User: How does my starting minibinder sit on its target, a bacterial GYD family protein?

Target: MPTYVTLWKYTRDGLMDMKNTPERYEAVKKIISDAGGKLLSIYGLIGEYDVITIMEMPDEKVAASTVLRICSKGRIVSRTMTALSIDDFLKITKEV

Starting design: SPELDRLLDAVVAAKTVDELRAAMAAVMDFMSREHGKRFTVPVPGEDKPDGGMDISFEITVDDD

Computed backbone of the complex, before any changes:
């Protein structure tokens, strides 16, 4: 399955309701799993973004749909990138 | 929400990058109505040099 990296940033509403963070984390895991994906890693961040996730998803459209569902409550927004294995990335850097 | 589910199904069903962007914009319009502030997807998707499709996108909100 393809790998996606998503950087997440709390909205104002999300920051005002931080006490529910453990429940949101469990809901995110369930949303990803129900879509046929797998959460590989998750970290809290100090900086412009608040959370990073690394996940496997069936394809790019399911990945987009899943991220949009997570954002749909208006508490978090995101930036998503397709990730390549290091081997695949190095193949691309050798090609112009 | 049944409307959200339908809009997200359209994202999964998209056959072109233009259809995908339109479906994602419809989700943004839904979220903007639901939450009373503007959500947008300003980062376009791109075709990959090897003939694949690379999806890079950003969801933003106007919190003012």
């Amino acid at each position: 399955m393809p790998t996606y990296v998503t950087l997440w940033k709390y909205t104002r509403d999300g920051l005002m309701d931080m006490k529910n963070t453990p429940e949101r984390y469990e809901a995110v895991k369930k949303i990803i799993s129900d879509a046929g994906g797998k959460l590989l890693s998750i970290y809290g961040l100090i900086g412009e973004y608040d959370v990073i996730t690394i996940m496997e998803m069936p394809d790019e459209k399911v990945a987009a749909s899943t991220v949009l569902r997570i954002c749909s409550k208006g508490r978090i927004v995101s930036r998503t990138m397709t990730a390549l294995s290091i081997d695949d990335f190095l193949k691309i850097t050798k090609e112009v | 929400s049944p409307e959200l589910d339908r809009l997200l199904d359209a994202v999964v069903a998209a056959k072109t990058v233009d259809e995908l962007r339109a479906a994602m914009a419809a989700v943004m319009d839904f979220m903007s109505r639901e939450h009373g502030k503007r959500f947008t997807v300003p980062v376009p998707g791109e075709d990959k040099p090897d003939g694949g499709m690379d999806i890079s996108f950003e969801i933003t909100v106007d919190d003012d």

Model: The binder's two helices lie against the target helix running from E60 to S72, with binder L8, M24 and V27 gathered around target L68. A binder strand carrying F57 and I59 pairs with the target backbone at T80 and S78, and the tail reaches target R12. These structures and all the effects on binding are computed, so however plausible, they remain unmeasured.

User: What happens with K to P at position 37 and D to N at position 64?

Model: Predicted affinity falls. Proline cannot keep the salt bridge from binder K37 to target D13, and N64 gives up a faint contact with target R12. The lost charges or a stiffer loop could be responsible.

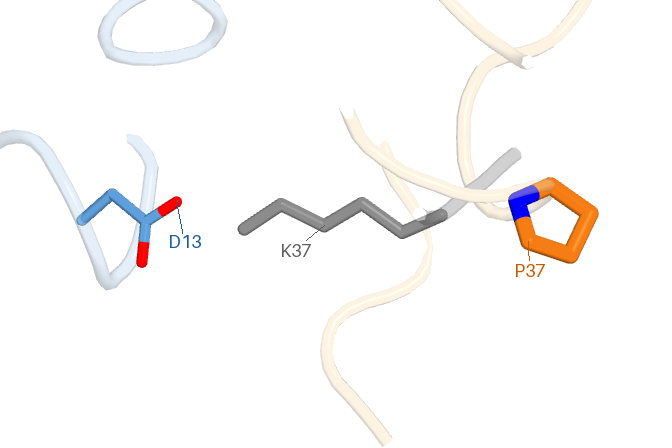
K to P at position 37 near target D13, with the old side chain gray, the new one orange and target residues blue. These views use one predicted model apiece and draw its polar contacts as dashes; the text counts only contacts that most of the models share.

User: And M to R at position 53 with I to R at position 55?

Model: This mutant scores below the starting design. Both original residues rest against target E60. R55 forms a salt bridge there but loses the backbone hydrogen bond to target T82, while R53 disengages. The charge pair apparently cannot repay those losses.

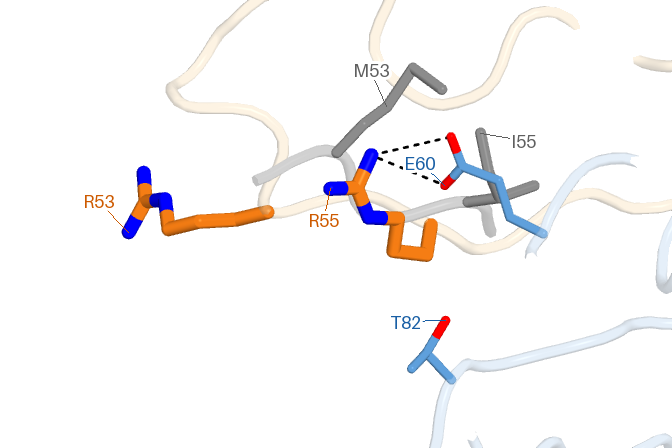
M to R at position 53 and I to R at position 55, with target E60 and T82.

User: What about F to I at position 57 and V to L at position 61?

Model: They are expected to reduce affinity greatly. I57 keeps the strand pairing and touches target A64, but no longer reaches across V67 and T80 as the ring did. Binder L61 loses target V77, so either substitution may contribute.

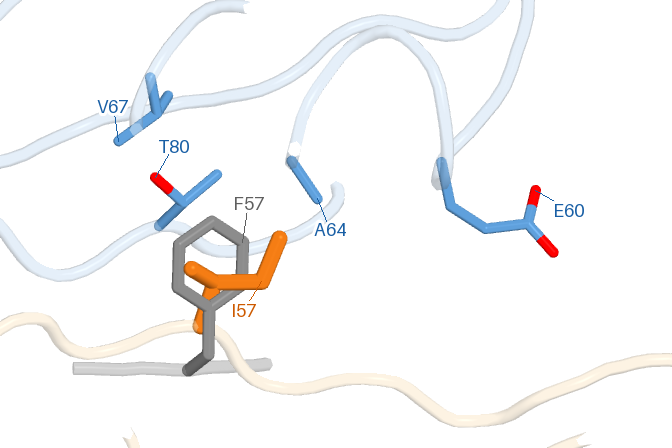
F to I at position 57, with target E60, A64, V67 and T80.

User: S to T at position 56?

Model: Predicted affinity is essentially unchanged, and serine stays. Either residue only grazes target T80 and M81, so the added methyl group probably has little to do.

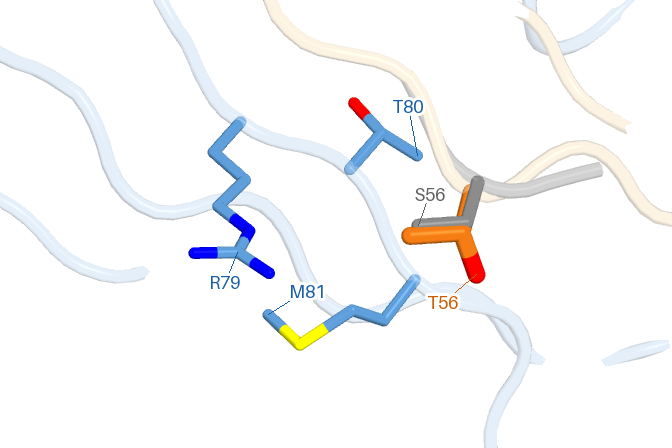
S to T at position 56, with target R79, T80 and M81.

User: L to D at position 20, together with D to Q at position 63?

Model: Predicted affinity falls sharply. D20 gains a salt bridge to target K61, but Q63 loses the hydrogen bond to the target R12 backbone, and binder V11, M24 and V61 shed contacts. A charge replacing leucine may also unsettle the binder's helices.

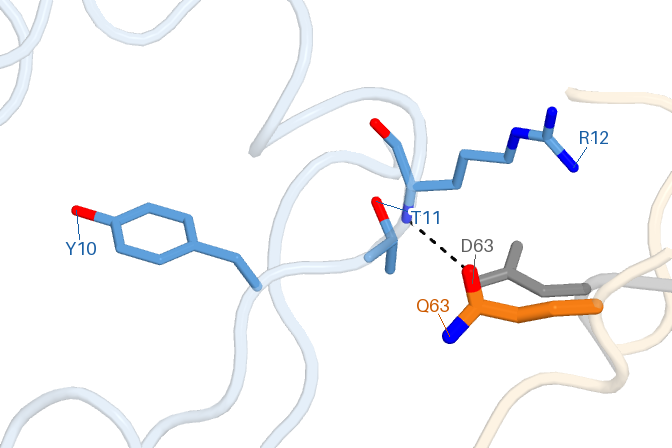
D to Q at position 63, with target Y10, T11 and R12.

User: How do K to Y at position 37 and I to Y at position 59 fare?

Model: They score far below the starting design. No reliable binding arrangement emerges, so the new contacts are unknown. I59 fitted among target L68, C71 and V77, where tyrosine may be too bulky, though the other substitution also removes the charge that paired with target D13.

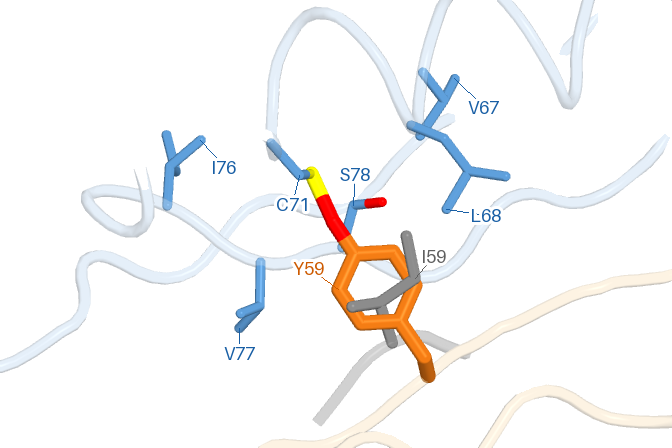
I to Y at position 59, with target L68, C71, V77 and S78.

User: M to F at position 28?

Model: This is predicted to destabilize the complex strongly. Phenylalanine presses against target L68, which methionine only brushed. That added contact does not explain the loss; perhaps the rigid ring crowds its neighbors.

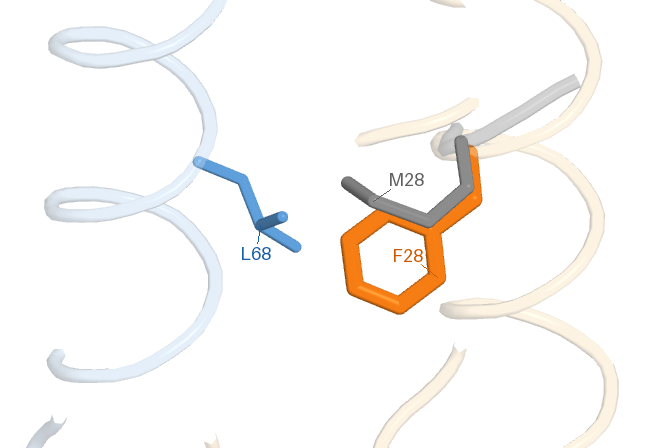
M to F at position 28, beside target L68.

User: D to E at position 5 with F to W at position 39?

Model: The pair is expected to enhance affinity and becomes the running best. E5 retains the salt bridge to target R69, and W39 lays a larger ring over target G74 and V77. Binder V11 gains target A64, while L4, I59 and V61 lose some contact. Broader aromatic coverage may help, but this mutant cannot separate the substitutions.

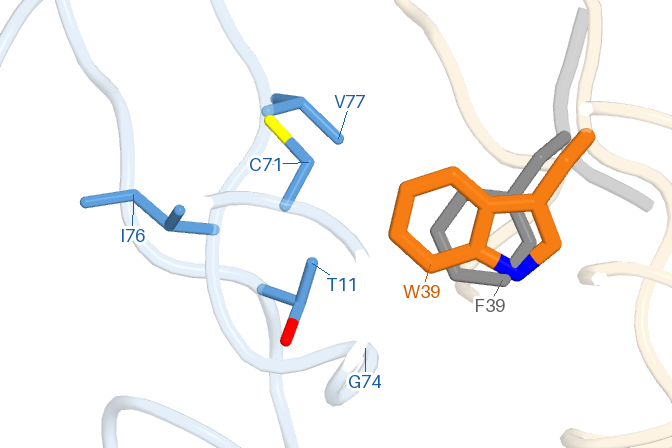
F to W at position 39, with target T11, G74 and V77.

User: From there, I to S at position 59?

Model: Predicted affinity falls steeply, and the binder can no longer be placed reliably. Isoleucine covered target L68 and C71 while its backbone paired with S78. Small, polar serine probably leaves that hydrophobic space unfilled and supports the strand less well.

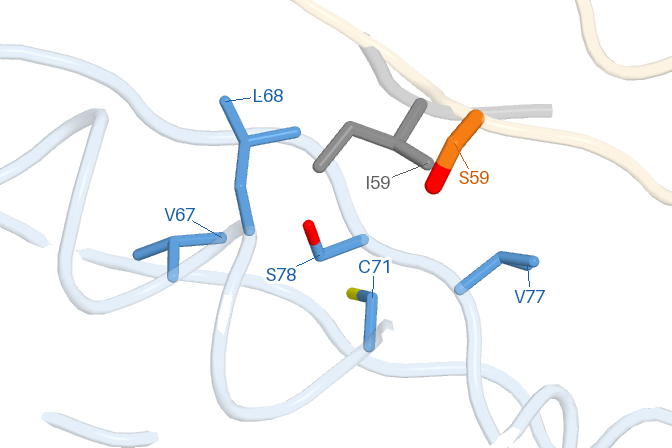
I to S at position 59, with target L68, C71 and S78.

User: F to Y at position 57?

Model: This mutant scores far above the running best and replaces it. Tyrosine preserves the ring's contacts with target A64, V67 and T80, along with the strand pairing. Its hydroxyl adds a hydrogen bond to the target A64 backbone, the likely source of the gain.

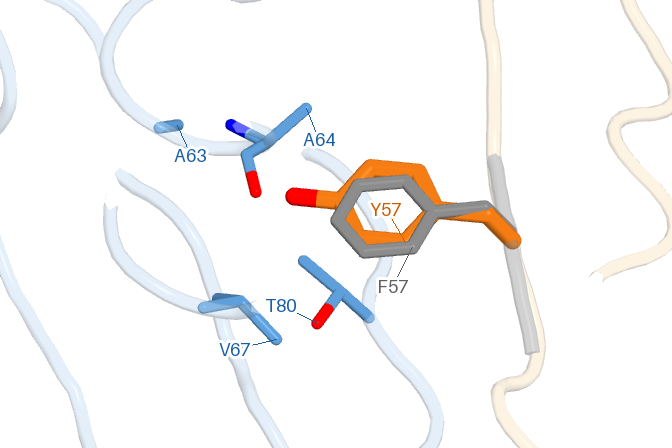
F to Y at position 57, with target A63, A64, V67 and T80.

User: What does L to F at position 20 do?

Model: It is expected to reduce affinity substantially. Leucine had no lasting contact with the target, whereas phenylalanine reaches its K61 and A64. However, binder V11 loses target A64 and binder M31 loses target C71, suggesting that the ring wedges the helices out of place.

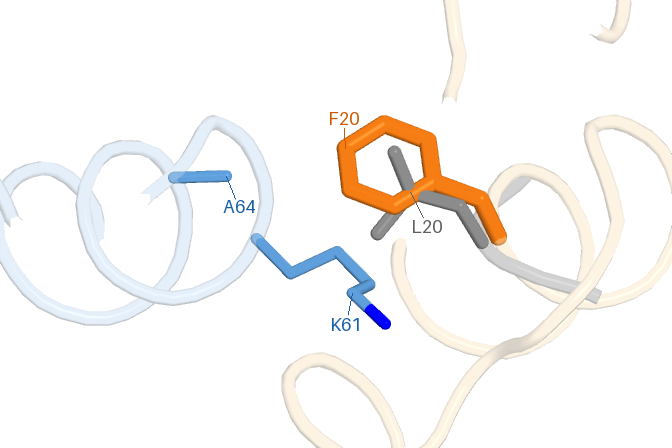
L to F at position 20, with target K61 and A64.

User: Y to V at position 57 and I to M at position 59?

Model: Together they are predicted to destabilize the complex severely. The strand slips along the target: V57 takes over the old place of I59 at target L68, C71 and S78, and M59 moves to target T11. The original side chains seem to hold the strand in register.

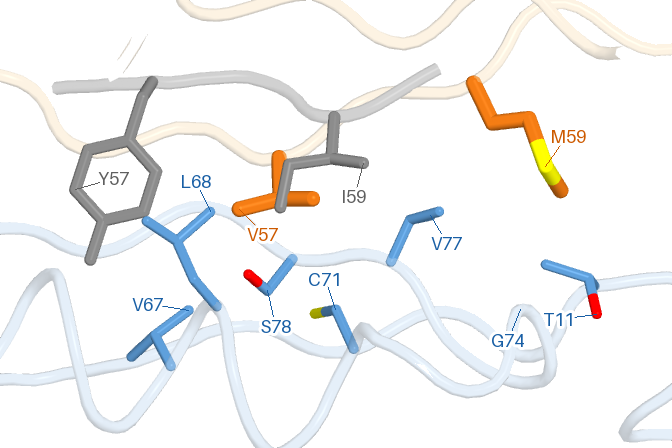
Y to V at position 57 and I to M at position 59, with the old binder overlaid on the new pose near target T11, L68, C71 and S78.

User: M to L at position 28 with W to F at position 39?

Model: Predicted affinity falls a long way. L28 leans more firmly on target L68, and F39 still covers target G74 and V77, so the contacts offer no clear cause. Crowding at position 28 would echo the phenylalanine mutant there, but the smaller ring at 39 could also matter.

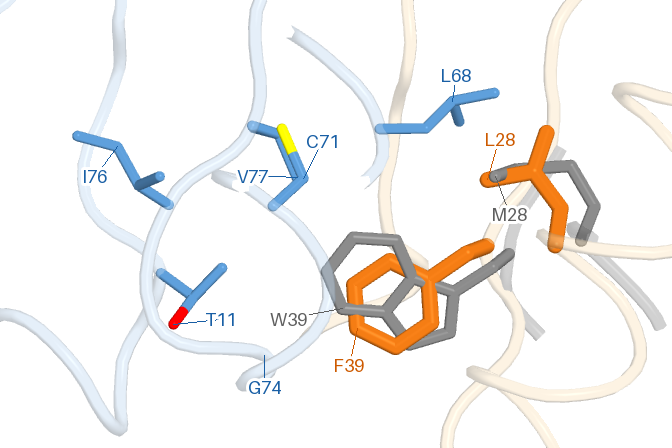
M to L at position 28 and W to F at position 39, with target L68, G74 and V77.

User: A to E at position 14 and M to K at position 24?

Model: The mutant scores far below the running best, with no dependable placement. Previously, the A14 backbone bonded to target K61, and M24 lay on target A64 and L68. Burying lysine on that nonpolar patch is probably costly, although the glutamate may share the blame.

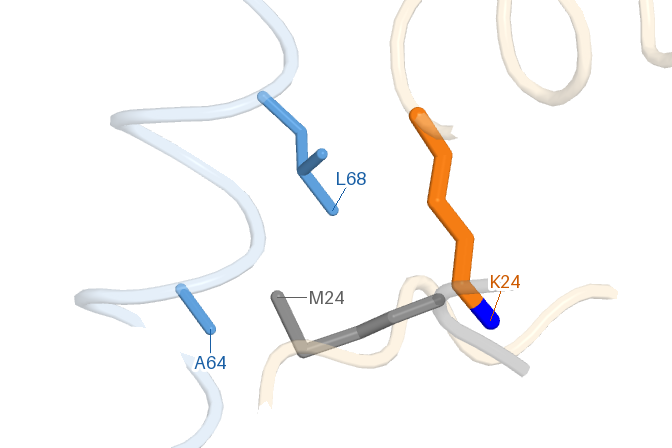
M to K at position 24, overlaid on the earlier design's pose beside target A64 and L68.

User: Y to F at position 57 with D to N at position 64?

Model: These are expected to reduce affinity sharply. F57 keeps the ring contacts but lacks the hydrogen bond to target A64, consistent with the earlier gain from tyrosine. Binder N64 also loses a backbone hydrogen bond to target R12, which may add to the cost.

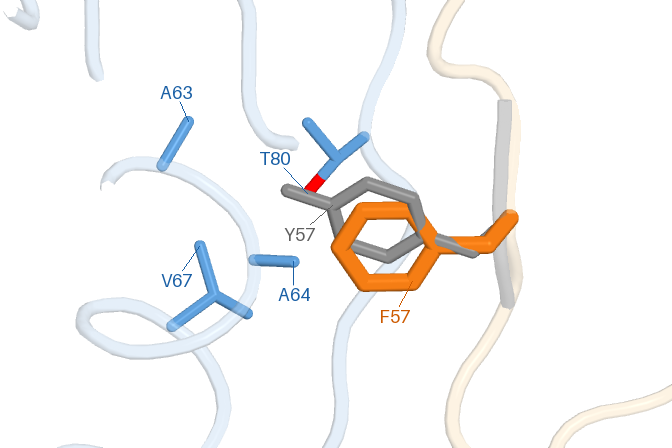
Y to F at position 57, with target A63, A64, V67 and T80.

User: P to E at position 42 and D to E at position 63?

Model: Predicted affinity rises, and both enter the running best. E63 keeps the contacts with target T11 and R12 and adds a hydrogen bond from its own backbone to R12. Binder W39 gains target T11, while I59 loses target C71. The tail may sit better, but E42, though it makes no stable target contact, could help its own strand by replacing proline.

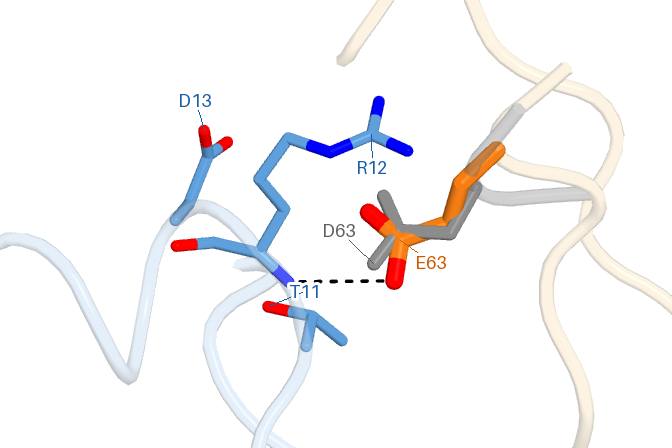
D to E at position 63, with target T11, R12 and D13.

User: M to F at position 31?

Model: It scores about level with the running best, so methionine stays. The ring keeps target C71 and S72 and adds L68, but binder L8 loses target S65 and binder W39 loses target T11. These changes may cancel.

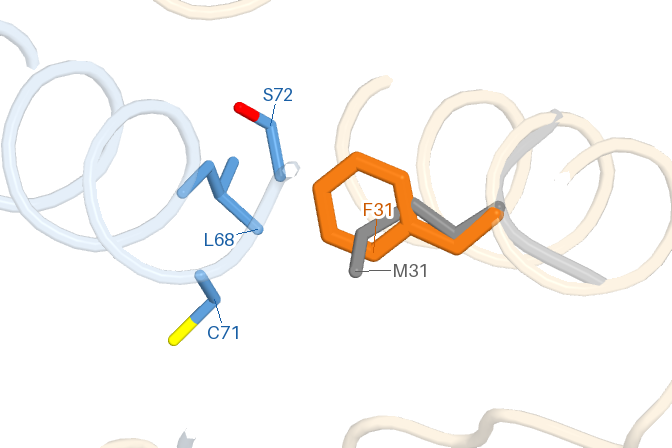
M to F at position 31, with target L68, C71 and S72.

User: E to D at position 5?

Model: Predicted affinity holds steady, and E5 is retained. Either acid forms the salt bridge to target R69. This suggests that W39 supplied most of the gain when it arrived alongside E5.

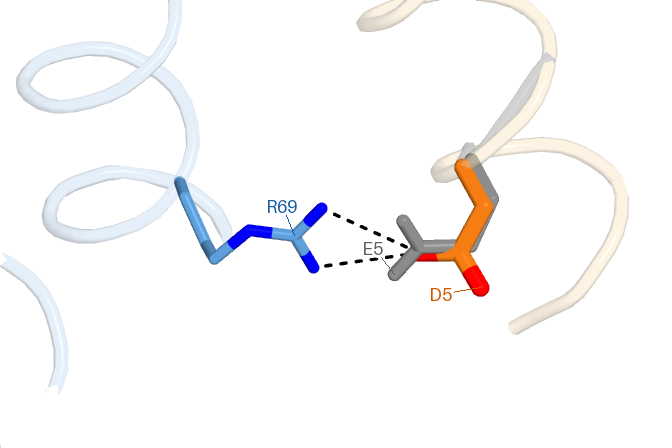
E to D at position 5, beside target R69.

User: I to H at position 55?

Model: This is predicted to destabilize the complex. Histidine gains backbone hydrogen bonding with target T82, but both it and binder M53 let go of target E60. As with arginine here, a more polar side chain seems a poor trade for isoleucine's fit.

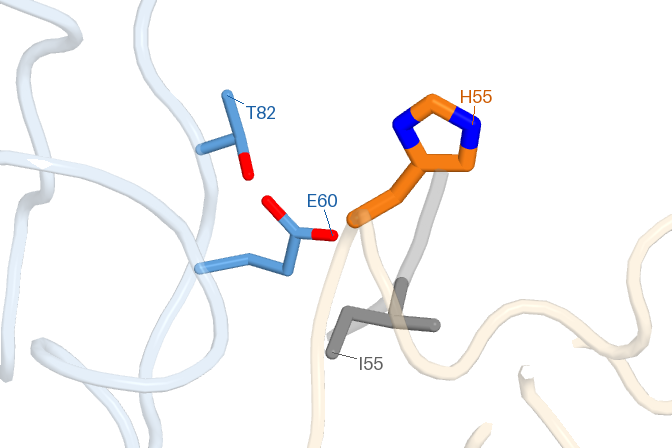
I to H at position 55, with target E60 and T82.

User: Which design comes out best overall?

Model: The one with D to E at position 5, F to W at position 39, P to E at position 42, F to Y at position 57 and D to E at position 63. It scores far above the start, and its interface is predicted with confidence.

Final design: SPELERLLDAVVAAKTVDELRAAMAAVMDFMSREHGKRWTVEVPGEDKPDGGMDISYEITVDED

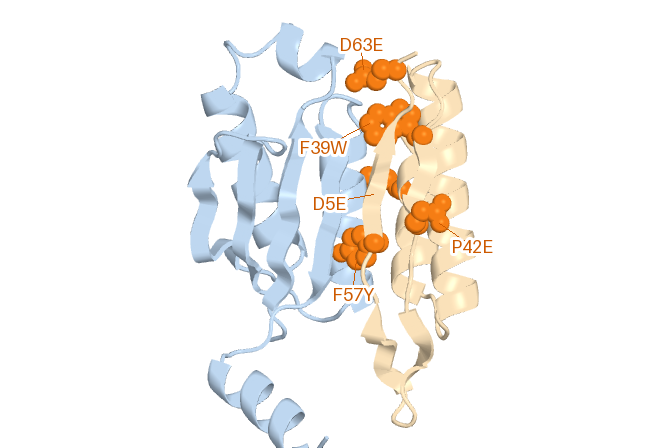
The whole final complex, with the target pale blue, the binder pale orange and side chains that differ from the start as orange spheres.

User: So what does this target want from a binder?

Model: The predictions favor a strand paired with target S78 and T80, anchored by tyrosine at binder position 57, whose hydroxyl reaches the target A64 backbone, and by isoleucines at 55 and 59. Around target L68 they favor nonpolar helix residues, namely binder L8, V11, M24 and V27, with methionine or phenylalanine at 31. Toward the edges, they favor either acid at 5 for target R69, probably tryptophan at 39 over target G74 and V77, and an acidic tail beside target R12.

They disfavor phenylalanine at binder positions 20 and 28, serine at 59 and histidine at 55. Paired substitutions also caution against charges at 20 or 24 and against removing the ring at 57. In these predictions, a new contact helps most when the existing fit survives around it.